The target is a protein-tyrosine-phosphatase from Geodia barretti: MEVSQKVGLNNPSKNRNDRYLPGDQWRVVLRGDKVDYIHAVFVNGYKQQRAFIIAQSPMESTARDFWKMVHDRKCGVIVMLCDLVEDGEEMCYQYWSKTGVAQFGEYTVDLLEEKAVKGFLLRKIAVYNIKTADAHQVVQLHMVNWSPDGSCSNLTTITSVIREMTDIQMKTGNQPIVVHCSDTVGRSGMFCAIVTTIERCKTEGVVDVFQVVKALRVQKPGAVLTVAQYRLLFEAVLVYLESFDTYSNFVRK

The starting design is a 64-residue minibinder: MELTLKKEGKKLKATGEFYLEEDGKKYIFDDTEITYKDILDILDKLLSKVKEGEFELPKIKIIE

A model of the two together, with the target as the first chain:
């Protein structure tokens, strides 16, 4: 089924590029804004509609929009799959505060805590809307030190991020998890596919990477763009399964 | 073309079949023991035939 992308095409200044624009029917709408567009889509997970929001990484001009999305949707977790700069190229705007409080339009952003966890950074961030006096907290899980070729060479770090993400989500509810990398769908699409595949495995004991990717591409055309990405996705799932090769003490059912 | 794998402890058992046009051979798995490395090798062979822009991927299932 073809997916209309008219809203993204009509808002070129809100996109990093014109590739893989959000489908109109899946796009995240910024309610109450005159221009309600953000380069972001809802994506289903395993038996959970709108489990994820796949977003392009904020630009300086869209950082306020990004925080409105997170705040309005009460997202508990952000997964960031890029450095701010990679190989001399800007991949993401610094949309959180390093010290003190930063302001992005009507949103005040305060970094409450930052710690290193097994190859990724965990940040607790408070977001406050100065116009409505509504406060929200979100945890950012930030994978850093990506390889120069843009591939993920540390599959155990991805597994650790997924475990931490799952723990946080269990405590904060089932709101959409925001997943972003630069302006591509490769890392974010692959991450969502890994999570969905693992959740199905946990529930049904079935790994079906093909069906997960097929379903994902309905909402985000271009997800898992290459043969190499599909192979890497499969490999990541196998690494995950192998890491749970500890005893379940002879599962009796 | 579908390949189903069952995990039995650290071992995997494959059931199914696929045709590899490259060799003109049919590969048959009937509760056959394979490794995770074997899965990746099979995947690499099947993916070598996929054209750029044509996203028809092998269906490989693992059942625990």
């Amino acid at each position: 089924m073809e997916v209309s992308q008219k809203v993204g095409l009509n808002n070129p200044s809100k996109n990093r590029n014109d590739r893989y624009l959000p489908g109109d029917q899946w796009r995240v709408v910024l309610r109450g804004d005159k221009v309600d567009y953000i380069h972001a889509v809802f994506v289903n997970g395993y038996k959970q509609q709108r489990a994820f929001i796949i977003a392009q990484s904020p630009m300086e001009s869209t950082a306020r929009d990004f925080w409105k999305m997170v705040h309005d949707r009460k997202c508990g977790v952000i997964v960031m799959l890029c450095d701010l700069v990679e190989d001399g190229e800007e991949m993401c705007y610094q949309y959180w505060s390093k010290t003190g409080v930063a302001q992005f339009g009507e949103y005040t952003v305060d970094l409450l805590e930052e710690k290193a966890v097994k190859g990724f950074l965990l940040r607790k961030i408070a977001v406050y809307n100065i116009k409505t006096a509504d406060a929200h907290q979100v945890v950012q899980l930030h994978m850093v030190n990506w390889s120069p070729d843009g591939s993920c060479s540390n599959l155990t770090t991805i597994t650790s991020v997924i475990r931490e993400m799952t723990d946080i989500q269990m405590k904060t509810g089932n709101q959409p998890i925001v997943v972003h990398c630069s302006d591509t769908v490769g890392r974010s699409g692959m991450f969502c596919a890994i999570v969905t595949t693992i959740e199905r495995c946990k529930t049904e004991g079935v790994v079906d990477v093909f069906q997960v990717v097929k379903a994902l591409r309905v909402q985000k055309p271009g997800a898992v763009l290459t043969v190499a990405q599909y192979r890497l996705l499969f490999e990541a799932v196998l690494v995950y399964l192998e890491s749970f090769d500890t005893y379940s003490n002879f599962v009796r059912k | 073309m579908e390949l189903t794998l069952k995990k039995e402890g650290k071992k995997l058992k494959a059931t199914g079949e696929f045709y590899l046009e490259e060799d003109g051979k049919k590969y048959i798995f009937d509760d056959t023991e394979i490794t995770y490395k074997d899965i990746l090798d099979i995947l690499d062979k099947l993916l070598s035939k996929v054209k750029e822009g044509e996203f028809e991927l092998p269906k490989i299932k693992i059942i625990e």

All structures and binding outcomes here are predictions from a modeled interface, not measurements. Below, residues numbered up to 64 belong to the binder, and those above 200 to the target.

The site is a largely hydrophobic surface that includes F210, V227, Y230, F234 and L238, with charged R231, E235 and E242 alongside. The binder covers it with a helix bearing Y36, I39, L40, L43, D44 and L47, followed by a loop. Its last strand makes backbone hydrogen bonds with G205 and V207. Each step modifies the reference, meaning the best design so far.

## Step 1: position 61

The replacement is K to V at position 61, where the last strand rests against D208. With valine, the predicted complex stays about as stable as before, so the reference stands. V61 also lies against D208, suggesting that this contact needs no positive charge.

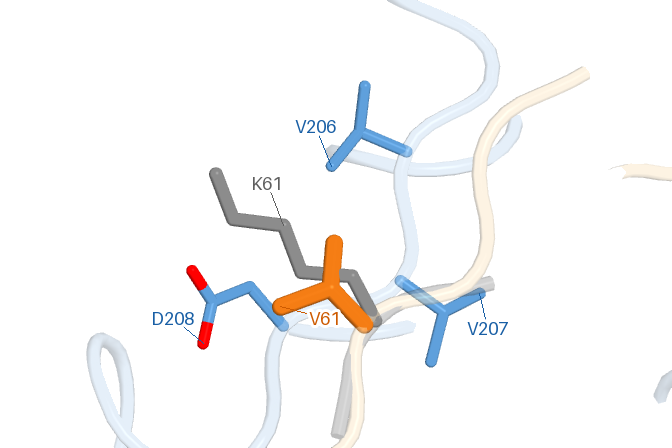
K to V at position 61, with the old side chain gray, the new one orange, and target residues V206, V207 and D208 blue. Each close-up shows one of several predicted models, with close polar atoms joined by dashes; the text follows the consensus of the predictions, so the two can differ.

## Step 2: positions 36 and 43

The helix receives Y to N at position 36 and L to R at position 43. Y36 touches L238 and E242, while L43 touches Y230, R231 and F234. The pair yields a binder predicted to grip less firmly than the reference, and is dropped. No reliable pose emerges. Arginine beside R231 could be repelled, but losing the tyrosine ring may also matter.

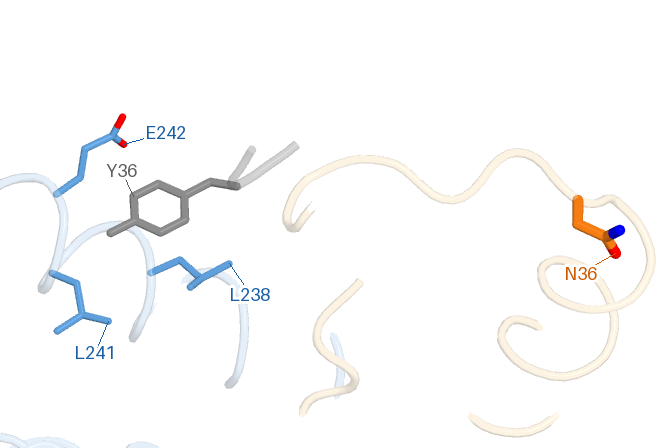
Y to N at position 36, overlaid on the reference pose near L238, L241 and E242.

## Step 3: positions 52 and 59

E to D at position 52 changes a loop residue with no stable contact, and K to L at position 59 changes a strand residue lying on F210. After both, the binder shows a predicted gain in affinity and becomes the reference.

D52 meets T226 and hydrogen-bonds to the V227 backbone, while neighboring G53 pairs its backbone with L225. L59 stays on F210. The shorter acid may anchor the loop, and leucine may suit the aromatic ring, but their contributions are not separated.

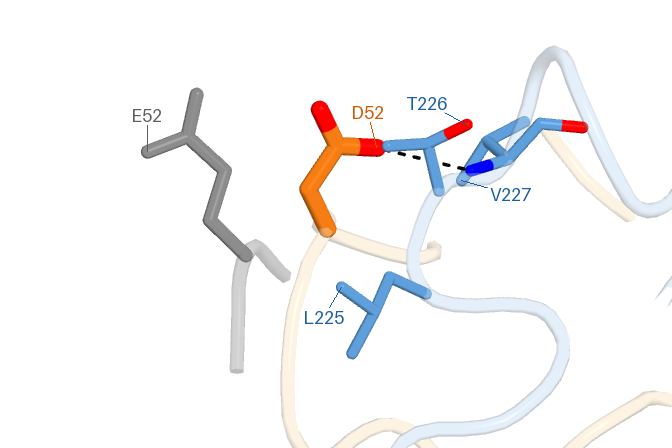
E to D at position 52, with L225, T226 and V227.

## Step 4: positions 58 and 63

Next come P to R at position 58 and I to L at position 63. In the loop, P58 contacts Y230 through packing and a backbone hydrogen bond; on the strand, I63 only grazes G205. Predicted affinity goes down, and the reference is kept. R58 finds no lasting partner, L63 still grazes G205, and I62 loses its backbone bond to V207. Proline's rigidity may help align the following strand.

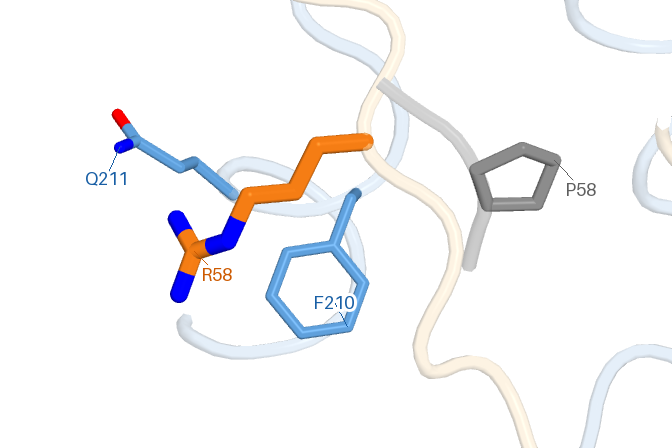
P to R at position 58, overlaid in the variant's pose near F210 and Q211.

## Step 5: positions 7 and 57

K to L at position 7, in the first strand, accompanies L to D at position 57, in the loop. K7 has no consistent partner, whereas L57 sits among F210, V213, R217 and Y230. Owing to the pair, the modeled complex weakens greatly, and neither is kept. The pose is uncertain, though burying an acid among mostly hydrophobic neighbors is a plausible cost.

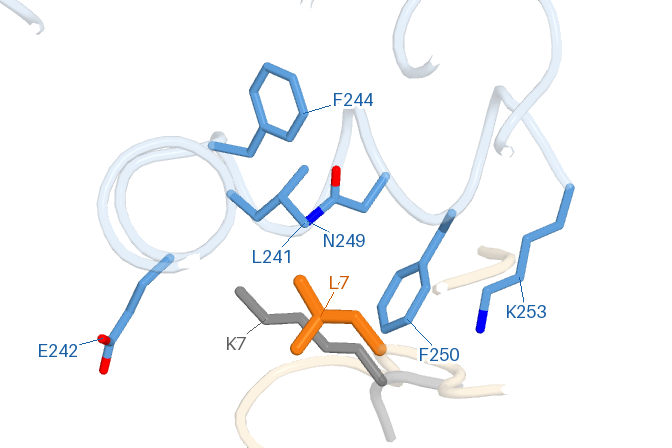
K to L at position 7, overlaid on the reference pose near L241, E242 and F244.

## Step 6: positions 57 and 63

This step combines L to K at position 57, in that same cluster, with I to L at position 63, near G205. It yields a binder expected to grip more firmly, which becomes the reference.

K57 only brushes F210, but L63 meets V206, F55 meets Y230, I39 meets F234, and P58 takes over from L59 on F210. The gain may come from this repacking. Leucine at 57 is evidently dispensable here, so its removal alone is unlikely to explain step 5.

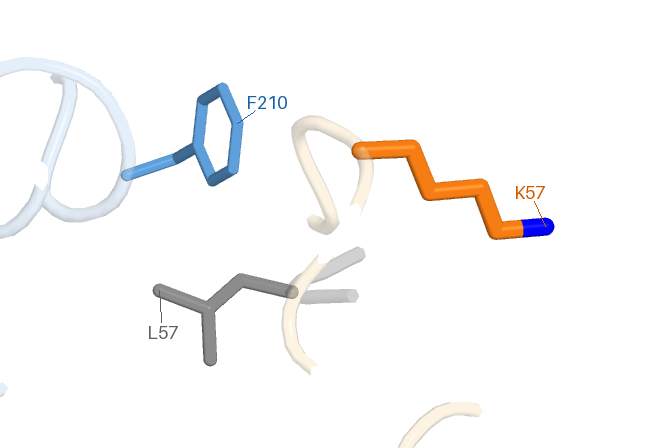
L to K at position 57, overlaid in the variant's pose near F210.

## Step 7: positions 7 and 50

K to R at position 7 comes with V to F at position 50, in the loop. The old residues lightly touch D245 and V227, respectively. Afterward the binder shows a predicted loss in affinity, and the reference stays. R7 packs against D245, F50 remains marginal, and I39 leaves F234. These small shifts do not clearly explain the loss.

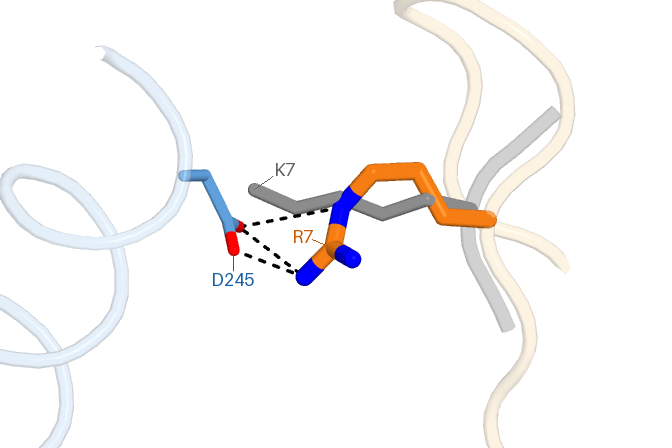
K to R at position 7, with D245.

## Step 8: positions 60 and 64

The replacements are I to W at position 60, which lies on F234, and E to M at position 64, whose backbone bonds to G205. Predicted affinity stays about the same, and neither is retained. Both contacts persist and M64 adds C201, while I62 loses its packing on V207. Gains and losses may cancel.

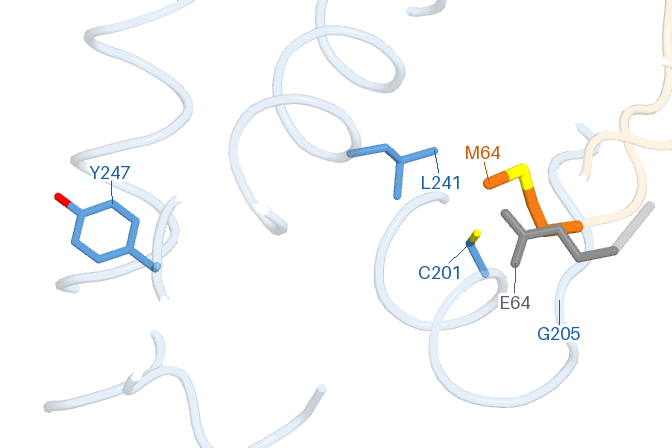
E to M at position 64, with C201, G205, L241 and Y247.

## Step 9: positions 7 and 47

K to I at position 7, near D245, is paired with L to Y at position 47, where the helix touches V227 and R231. Owing to these changes, the computed complex weakens sharply, and they are discarded. There is no dependable pose to inspect. Tyrosine may be too bulky here, although position 7 could contribute.

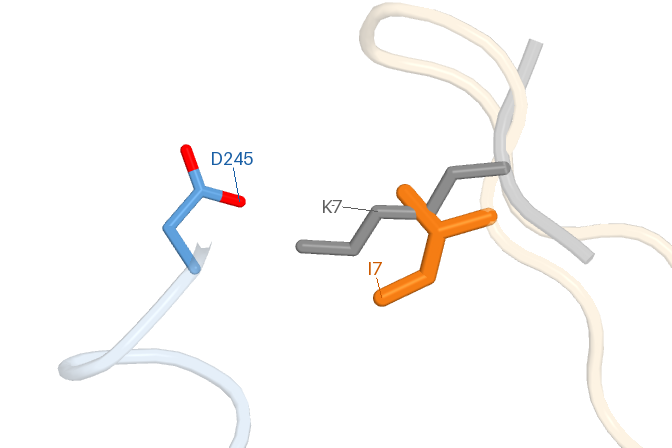
K to I at position 7, overlaid on the reference pose near D245.

## Step 10: positions 60 and 62

The last strand receives I to M at position 60 and I to V at position 62. Both isoleucines touch F234, and I62 also packs and backbone-bonds with V207. This yields a binder predicted to grip far less firmly, so the reference holds. Neither new residue keeps a stable contact, suggesting that shape matters here as well as hydrophobicity.

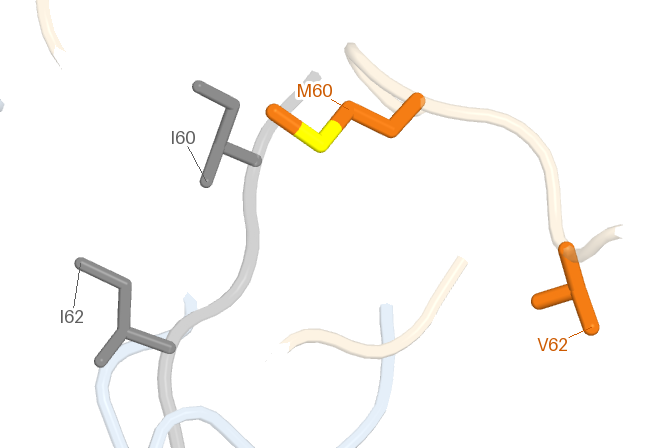
I to M at position 60 and I to V at position 62, overlaid in the variant's pose.

## Step 11: position 58

P to R at position 58 now appears alone, with the proline resting on F210. After this replacement, the binder shows lower predicted affinity, and proline is kept. R58 has no settled contact and the binder sits differently, which supports a role for proline in positioning the loop.

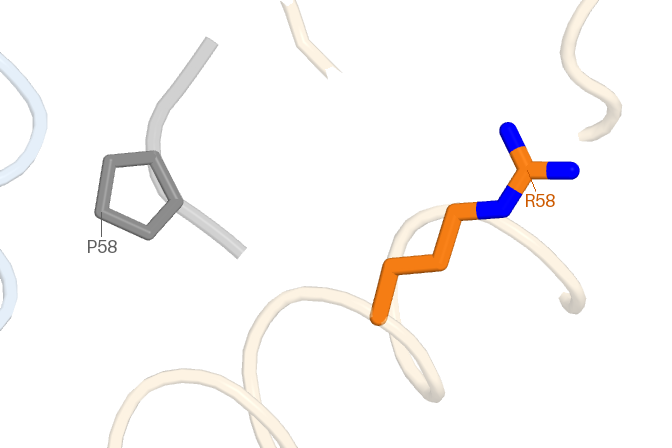
P to R at position 58, overlaid in the variant's pose.

## Step 12: position 61

The single replacement is K to I at position 61, where lysine touches V206 and D208. Predicted affinity goes up by a large margin, and this variant becomes the reference.

I61 packs against V207 and F234 and backbone-bonds to V207, a role previously held by I62. The strand appears to slide by one residue, placing L59 on F234 and L63 against G205. Elsewhere, K7, L12 and Y36 gain contacts with Y247. Isoleucine probably favors this alignment by burying its side chain. Valine gives no such gain in step 1, so either the extra carbon or the intervening replacements may be needed.

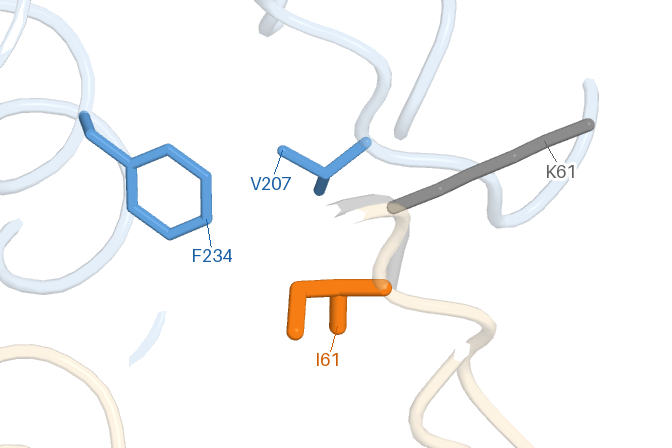
K to I at position 61, overlaid in the variant's pose near V207 and F234.

## Step 13: positions 59 and 61

L to K at position 59 and I to E at position 61 alter two residues on F234, the latter also holding V207. Owing to the pair, the predicted complex weakens greatly, and the reference remains. Neither charged residue stays in contact, and K7, L12 and Y36 lose Y247. This nonpolar patch probably cannot repay the cost of stripping water from charges.

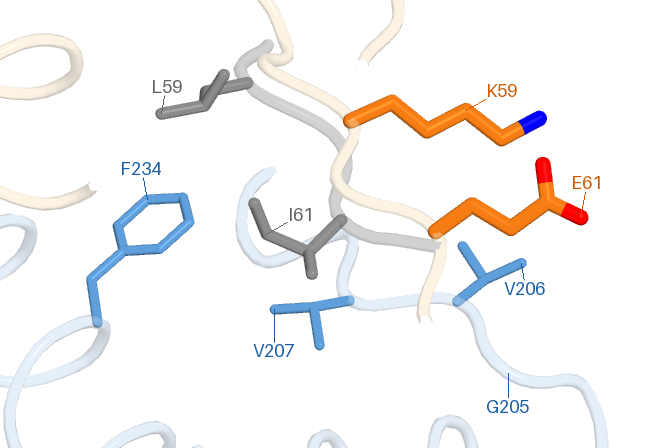
L to K at position 59 and I to E at position 61, with G205, V206, V207 and F234.

## Step 14: position 40

L to K at position 40 changes a helix residue touching E235 and L238. It yields a binder with a weaker predicted grip, which is set aside. K40 keeps L238 but forms no salt bridge with E235, and L12 and Y36 lose Y247. Leucine's packing seems more useful than an opposite charge near the acid.

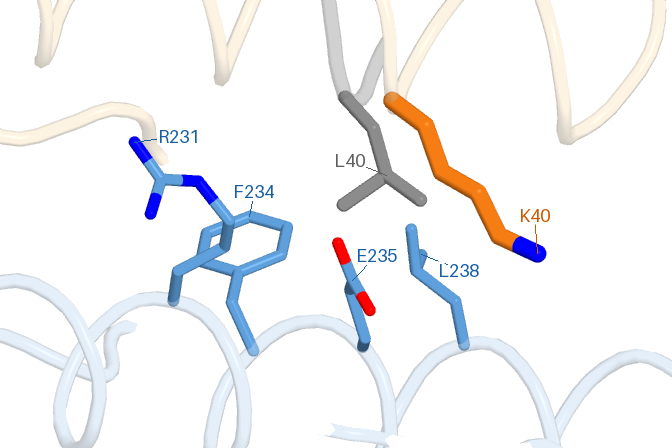
L to K at position 40, with R231, F234, E235 and L238.

## Step 15: positions 7 and 59

K to D at position 7 joins L to H at position 59. K7 now hydrogen-bonds to the backbones of E242 and F244 and touches D245 and Y247; L59 lies on F234. After both changes, the binder shows a large predicted loss in affinity, and neither is adopted. No trustworthy pose results. Aspartate cannot donate lysine's hydrogen bonds, and histidine is more polar than leucine, so either could be responsible.

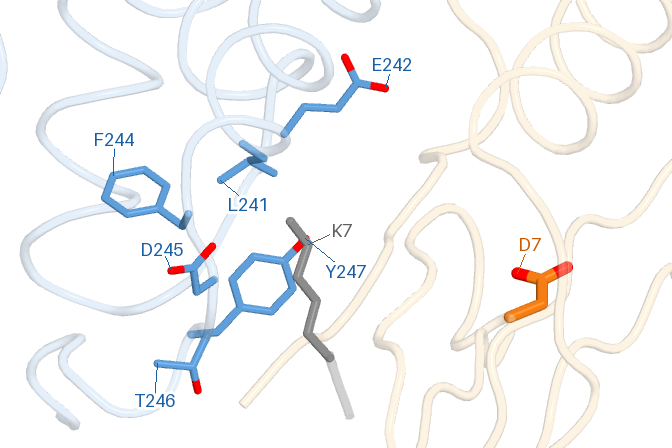
K to D at position 7, overlaid on the reference pose near E242, F244, D245 and Y247.

## Step 16: positions 43 and 44

The helix receives L to D at position 43, which touches R231 and F234, and D to H at position 44, which forms a salt bridge with R231. Predicted affinity goes down, leaving the reference in place. D43 still meets F234, while H44 packs and hydrogen-bonds with R231. Both an acid against an aromatic ring and the missing salt bridge are plausible costs.

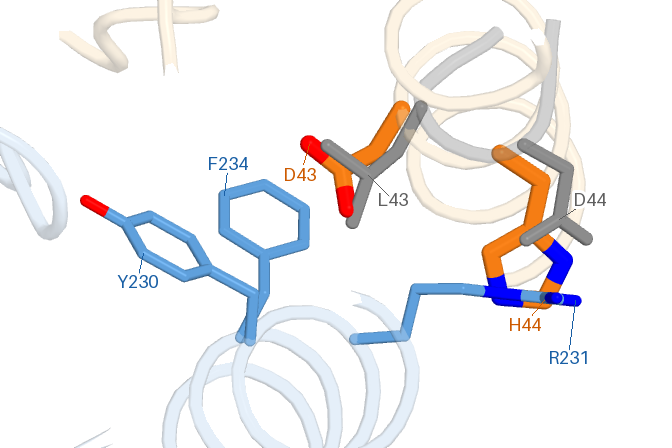
L to D at position 43 and D to H at position 44, with Y230, R231 and F234.

## Step 17: positions 5 and 40

L to F at position 5, where the first strand meets Y247, comes with L to V at position 40, on E235 and L238. Owing to these replacements, the modeled complex weakens severely, and both are dropped. F5 and K7 lose Y247, and V40 only skims R231 and L238. Phenylalanine may be too large, valine too short, or both.

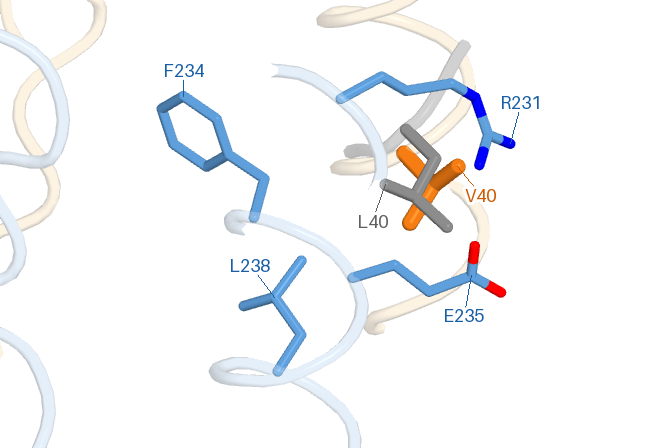
L to V at position 40, with R231, F234, E235 and L238.

## Step 18: positions 36 and 44

Y to R at position 36 accompanies D to Q at position 44. Y36 touches L238, L241 and E242 and hydrogen-bonds to Y247, while D44 pairs with R231. This yields a binder predicted to grip about as firmly, so the reference is unchanged. R36 forms salt bridges with E235 and E242, and Q44 hydrogen-bonds to R231. The new charge pairs may offset what is lost.

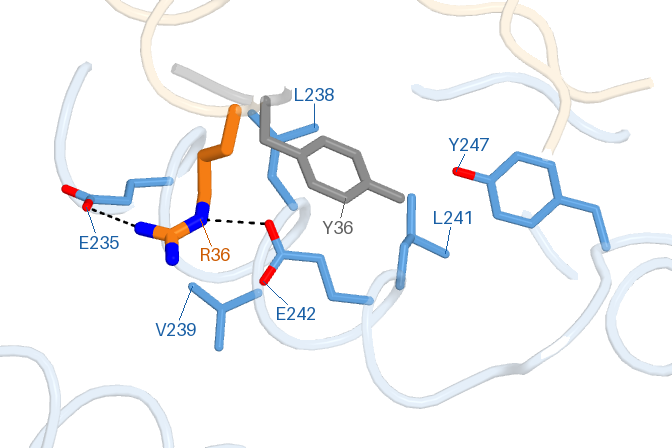
Y to R at position 36, with E235, L238, E242 and Y247.

## What the target wants

The best design is the reference from step 12, predicted to bind far better than the start. It carries D52, K57, L59, I61 and L63: MELTLKKEGKKLKATGEFYLEEDGKKYIFDDTEITYKDILDILDKLLSKVKDGEFEKPLIIILE

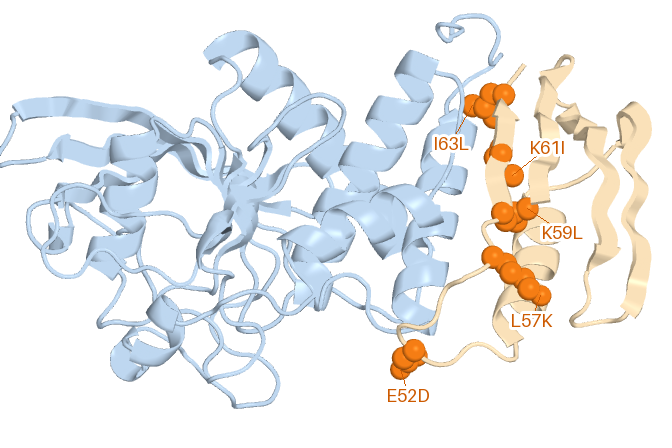
The final complex, with the target pale blue, the binder pale orange, and side chains that differ from the start as orange spheres.

The predictions favor a strand that pairs its backbone with G205 and V207 and presents aliphatic side chains to V207 and F234. I61 has the clearest individual support, flanked by L59 and L63. The preceding loop fares well with a short acid at 52, aromatic F55 against F210 and Y230, and proline at 58.

Along the helix, the predictions favor leucines at 40, 43 and 47 and a polar partner for R231 at 44. Y36 with D44 and R36 with Q44 perform similarly. Around Y247, the favored design supplies L5, L12 and a hydrogen-bonding lysine at 7.

They disfavor arginine at 58 and lysine at 40. Paired replacements also argue, less decisively, against charges facing F234, acids at 7 or 57, and size changes in closely packed hydrophobic residues.